Mutating an antibody Fv against a Staphylococcaceae DinB superfamily protein

The binder covered a surface of this DinB superfamily protein made of hydrophobic helix faces, the N-terminal segment and a loop rich in charged residues. Nothing was measured in the laboratory: every structure and every effect on binding came from a model's prediction.

Target, possibly one domain of the protein: MDVKFPIGKLDVPENVTLENIREWNAQTETFTKRLRETVDGLSEDELNKTYREGAWNVRQLVHHIADSQMNMFQRLKLALTDDAPTVPGFVQDEWAVQPDTELPVESSIKMLEGINEKLLHWVKV

Starting Fv: VH: EVHLVESGGALVKPGGSLKLSCAASGFDILFPWLSWVRQTPDKRLEWVATIELYETGEYYPDSVKGQFTISRDNAKNTLYLQMSSLKSEDTAMYYCSIEKLSGKRYWGQGTSVTVSS VL: DVLMTQTPLSLPVSLGDQASISCKSSQSLLDSNGDTYLEWYLQKPGQSPKLLVYKVSNRFSGVPDRFSGSGSGTDFTLKISRVEAEDLGTYYCFQRFQGTAAFGGGTKLEIK

Numbering is sequential along each chain rather than by an antibody scheme. Binder residues are labelled heavy or light, and all others belong to the target. Each mutation was made in, and compared with, the best design so far.

Step 1. Heavy D28, in CDR-H1, only grazed T38 and was changed from D to N. The variant was predicted to be a worse binder and was dropped. The amide hydrogen-bonded to R34 and T38, but heavy I29 lost contact with R34. Giving up a negative charge beside that arginine may have outweighed the new bonds.

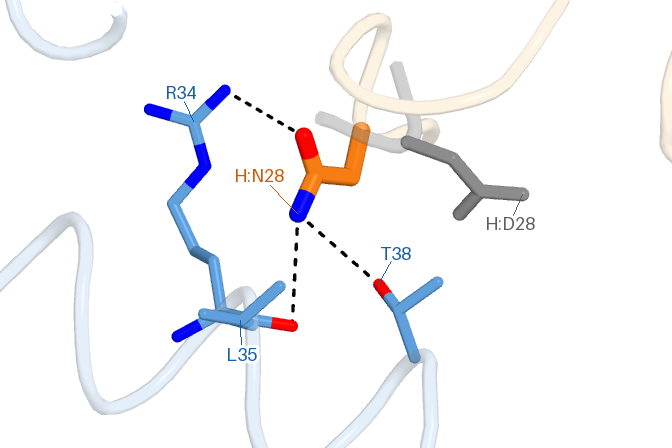
Heavy D to N at position 28 near R34, L35 and T38, with the old side chain gray, the new one orange and target residues blue. The close-ups each come from a single predicted structure, whose polar contacts are dashed; some don't hold up in repeat predictions, and the text doesn't count them.

Step 2. Light N33, in CDR-L1, lay against K49 and hydrogen-bonded to the T50 backbone. For N to Q at position 33, the predicted effect on binding was favorable, and the mutation was kept. Glutamine reached the backbones of both N48 and T50, the pose shifted, and heavy D28 formed a salt bridge with R34. The longer side chain probably suited this loop better.

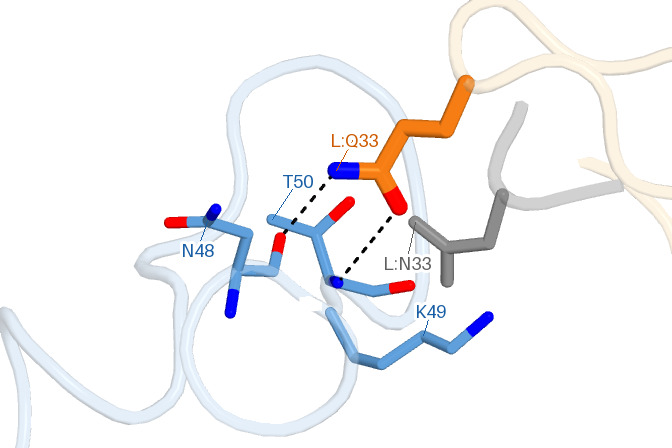
Light N to Q at position 33, with N48, K49 and T50.

Step 3. Heavy P32, which by now had no steady target contact, was changed from P to S. The mutant looked like an improvement in the model and was carried forward. Serine made no steady contact either, so the contacts do not explain the gain. Removing proline's backbone constraint may have helped CDR-H1 settle.

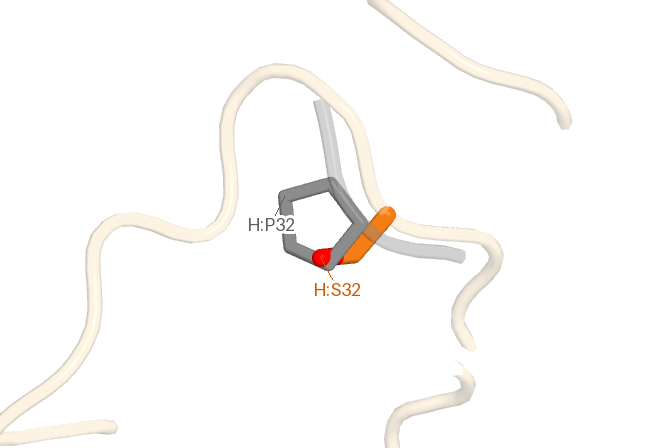
Heavy P to S at position 32, with no target residue near enough to draw.

Step 4. Heavy W33, resting against K49, T50 and Y51, was changed from W to L. The variant was predicted to bind neither better nor worse, so tryptophan stayed. Leucine touched only Y51, while heavy F31 gained contacts with L42 and Y51. A smaller hydrophobic group apparently sufficed.

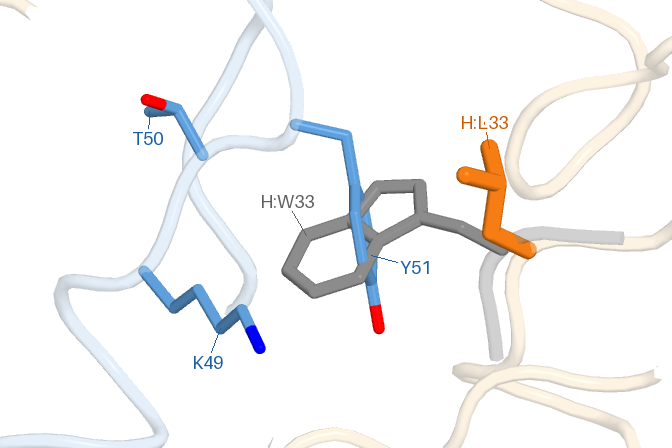
Heavy W to L at position 33, with K49, T50 and Y51.

Step 5. Heavy Y54, in CDR-H2, nestled among P6, F31, L61 and I65 and hydrogen-bonded to the F5 backbone. For Y to W at position 54, the computed verdict was neutral, and tyrosine stayed. Tryptophan lost the hydrogen bond but kept the hydrophobic contacts, which probably mattered more.

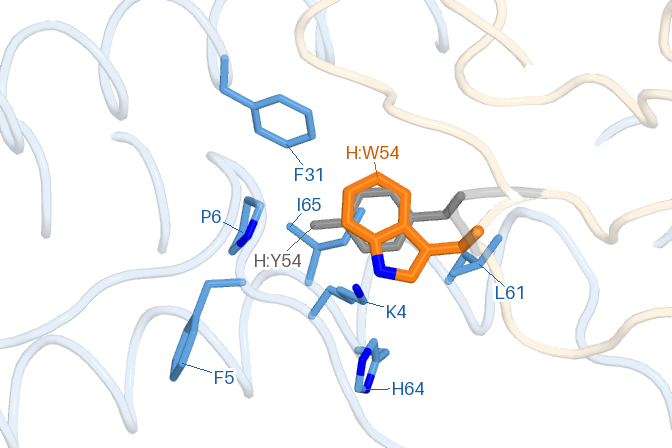
Heavy Y to W at position 54, with F5, P6, F31, L61 and I65.

Step 6. Heavy Y59, touching Y51 and R52 and hydrogen-bonding to the latter, was changed from Y to I. In the model the mutant looked like a wash, and it was set aside. Isoleucine kept only Y51, but heavy E52 gained a salt bridge with R52, perhaps in compensation.

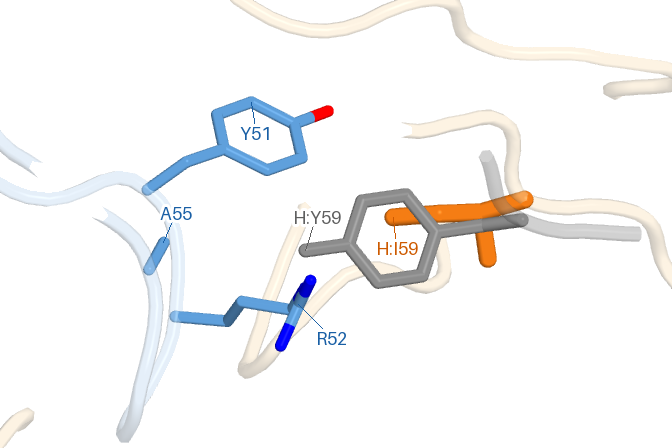
Heavy Y to I at position 59, with Y51, R52 and A55.

Step 7. Heavy S102, in CDR-H3, brushed E46 and was changed from S to Y. The variant was predicted to be a far worse binder and was dropped. Tyrosine met E46 and K49 and hydrogen-bonded to the E46 backbone, but heavy F31 lost V39 and heavy W33 lost T50. The bulky ring may have displaced more useful contacts.

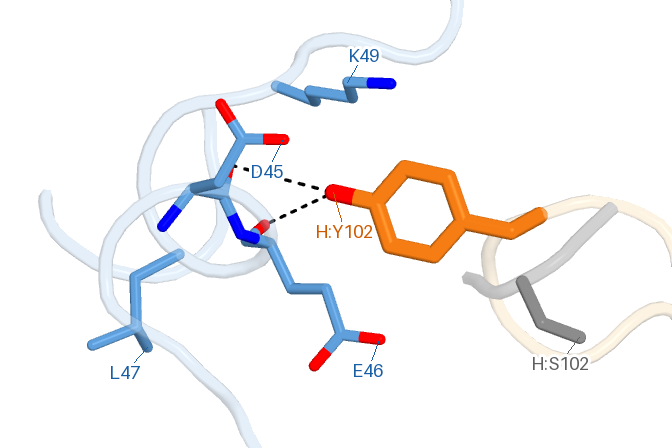
Heavy S to Y at position 102, with D45, E46, L47 and K49.

Step 8. Light Y37 made only glancing contact with K49. For Y to K at position 37, the predicted effect was unfavorable, and tyrosine stayed. The lysine found no steady partner. A positive charge was probably ill suited to the neighborhood of K49.

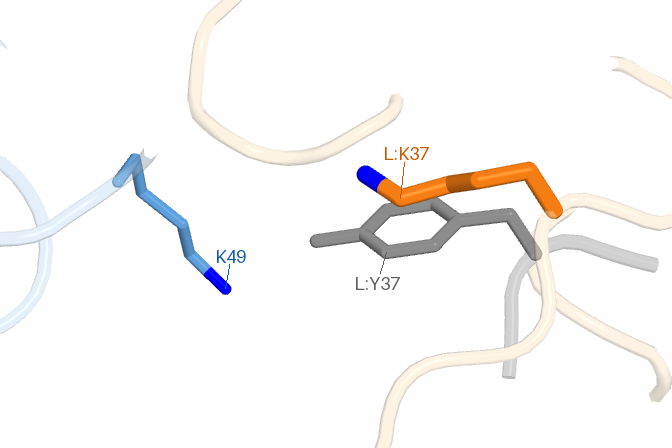
Light Y to K at position 37, with K49.

Step 9. Light R96, in CDR-L3, lay against Y51 and hydrogen-bonded to its backbone. It was changed from R to K. The mutant looked like a large step backward in the model and was discarded. Lysine kept the charge and the contact with Y51 but lost the hydrogen bond, suggesting that the guanidinium group's reach and geometry mattered.

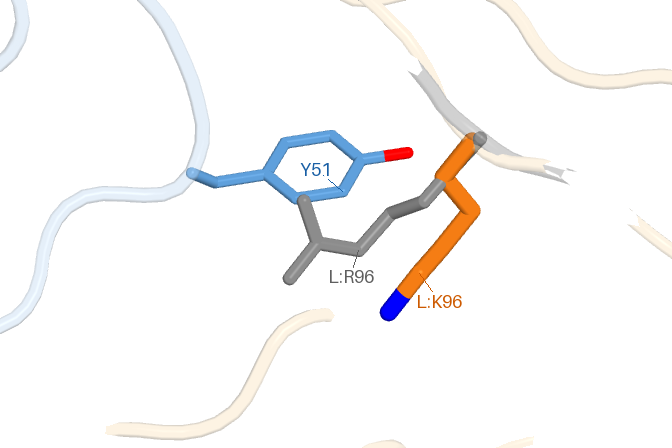
Light R to K at position 96, with Y51.

Step 10. Light Y37, at the fringe of K49, was changed from Y to R. The variant was predicted to bind far worse and was dropped. Arginine placed its positive charge close to that of K49, supporting the repulsion inferred in step 8.

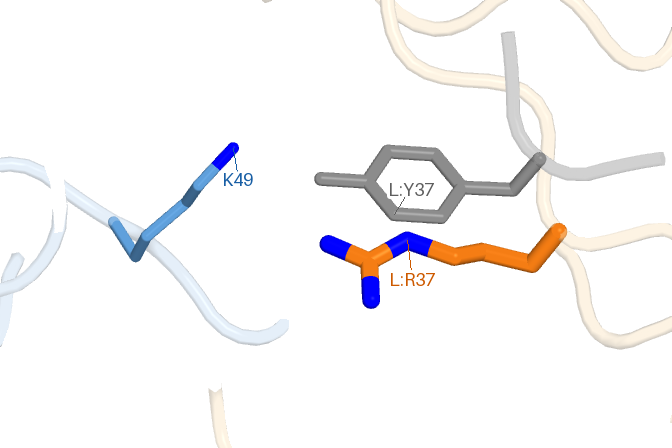
Light Y to R at position 37, with K49.

Step 11. Heavy E52, in CDR-H2, rested against Y51. For E to Y at position 52, the computed effect on binding was unfavorable, and glutamate stayed. The new ring also touched Y51, but heavy T50 lost that residue and heavy W33 lost target T50. Extra bulk may have crowded these neighbors.

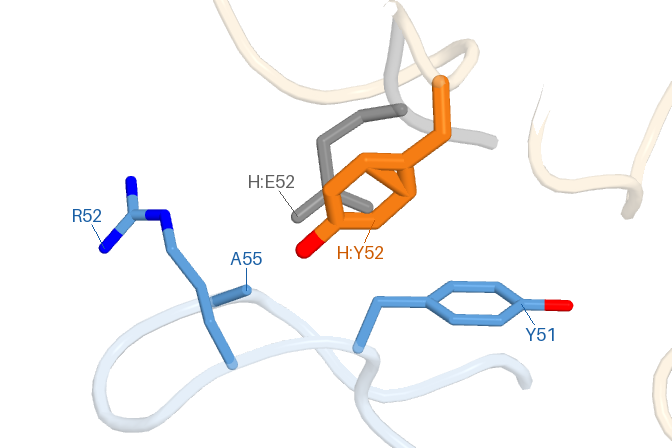
Heavy E to Y at position 52, with Y51, R52 and A55.

Step 12. Light R96, the partner of Y51 and its backbone, was changed from R to H. The model showed a large setback, and arginine stayed. Like lysine, histidine touched Y51 without the backbone hydrogen bond, strengthening the inference that this bond was important.

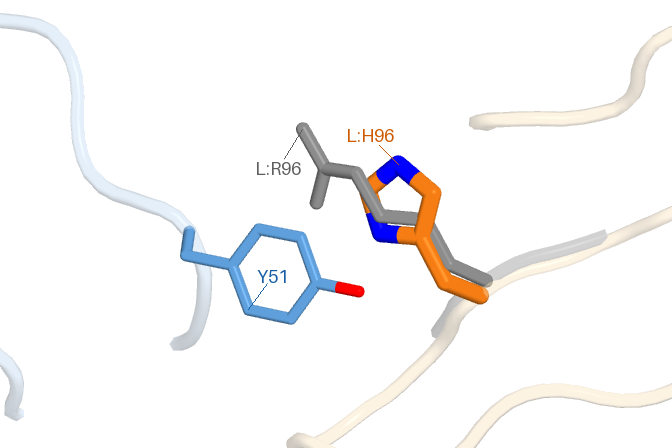
Light R to H at position 96, with Y51.

Step 13. Light Q33, hydrogen-bonded to the N48 and T50 backbones, was changed from Q to K. The variant was predicted to bind about as well as the best design so far, so glutamine stayed. Lysine held only the bond to N48. Asparagine had lacked that bond, so reaching N48 may have been what counted.

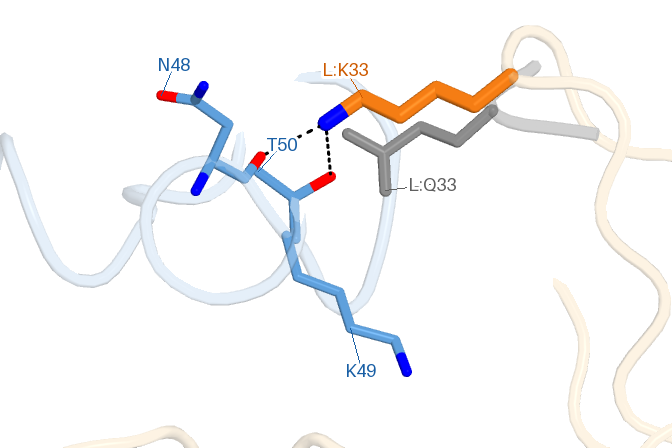
Light Q to K at position 33, with N48, K49 and T50.

Step 14. Light D35 formed a salt bridge with K49. For D to W at position 35, the predicted effect was neutral, and aspartate stayed. Tryptophan leaned against D45 instead, and the heavy L101 backbone hydrogen-bonded to K49. The salt bridge thus appeared replaceable.

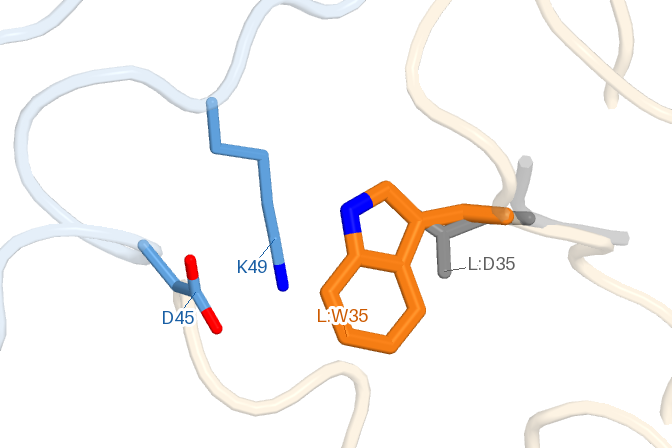
Light D to W at position 35, with D45 and K49.

Step 15. Heavy E52, lying against Y51, was changed from E to D. The mutant looked like an advance in the model and became the best design so far. Aspartate only skimmed Y51 and A55, while heavy L53 gained contact with N57. Together with the tyrosine result, this suggested that a shorter side chain let CDR-H2 sit better.

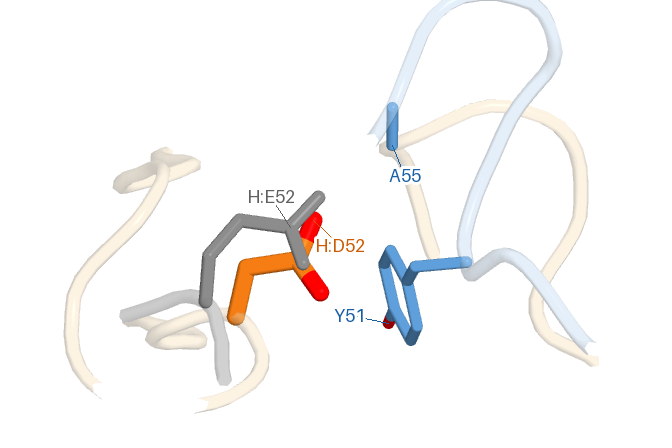
Heavy E to D at position 52, with Y51 and A55.

Step 16. Heavy E55, salt-bridged to K4, was changed from E to L. The variant was predicted to be neither a better nor a worse binder, and glutamate stayed. Leucine gave up the bridge and merely brushed D2 and F5, so this charge pair probably contributed little.

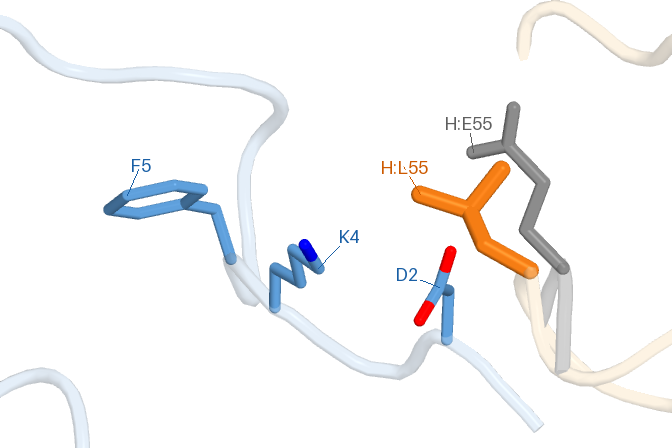
Heavy E to L at position 55, with D2, K4 and F5.

Step 17. Heavy W33 covered K49, T50 and Y51. For W to D at position 33, the predicted effect was strongly unfavorable, and tryptophan stayed. Aspartate touched only Y51, as the tolerated leucine had, and heavy Y54 lost target F31. The likely problem was putting a charge where a hydrophobic group had been, since shielding a carboxylate from water is costly.

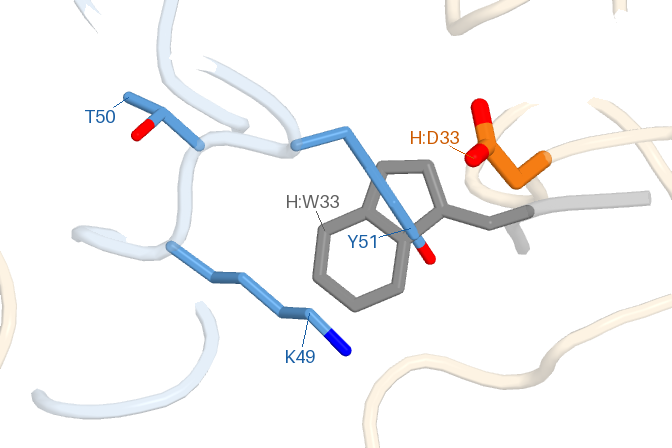
Heavy W to D at position 33, with K49, T50 and Y51.

The best design overall came from step 15 and carried light N33Q, heavy P32S and heavy E52D. It was predicted to bind far better than the starting Fv, with moderate confidence in the modelled interface.

Final Fv: VH: EVHLVESGGALVKPGGSLKLSCAASGFDILFSWLSWVRQTPDKRLEWVATIDLYETGEYYPDSVKGQFTISRDNAKNTLYLQMSSLKSEDTAMYYCSIEKLSGKRYWGQGTSVTVSS VL: DVLMTQTPLSLPVSLGDQASISCKSSQSLLDSQGDTYLEWYLQKPGQSPKLLVYKVSNRFSGVPDRFSGSGSGTDFTLKISRVEAEDLGTYYCFQRFQGTAAFGGGTKLEIK

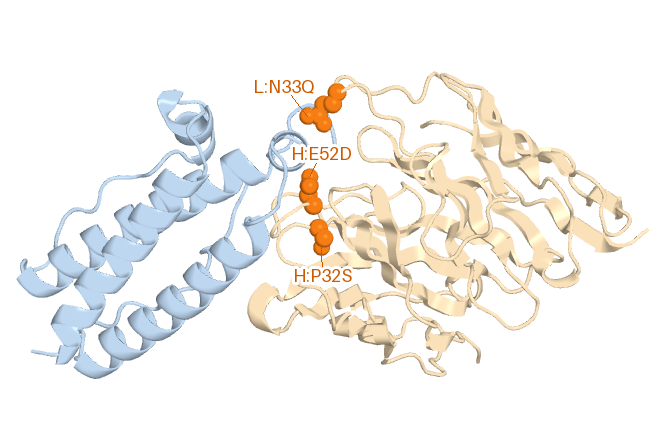
The final complex, with the target pale blue, the binder pale orange and the side chains that differ from the start as orange spheres.

On the target's helices, the predictions favored hydrophobic cover. Heavy F31, never mutated, lay among L35, V39, V58, L61 and V62, and either tyrosine or tryptophan at heavy 54 served beside L61 and I65. Next to R34, aspartate was preferred to asparagine at heavy 28.

Along the target loop, they favored arginine at light 96 for the Y51 backbone, a long hydrogen-bond donor at light 33 for the N48 backbone, and a hydrophobic side chain at heavy 33 against Y51. The short aspartate suited heavy 52, and serine outperformed proline at heavy 32. Heavy 55, heavy 59 and light 35 each tolerated a hydrophobic replacement. The predictions argued against positive charge at light 37 near K49, negative charge at heavy 33, and bulky rings at heavy 52 or heavy 102.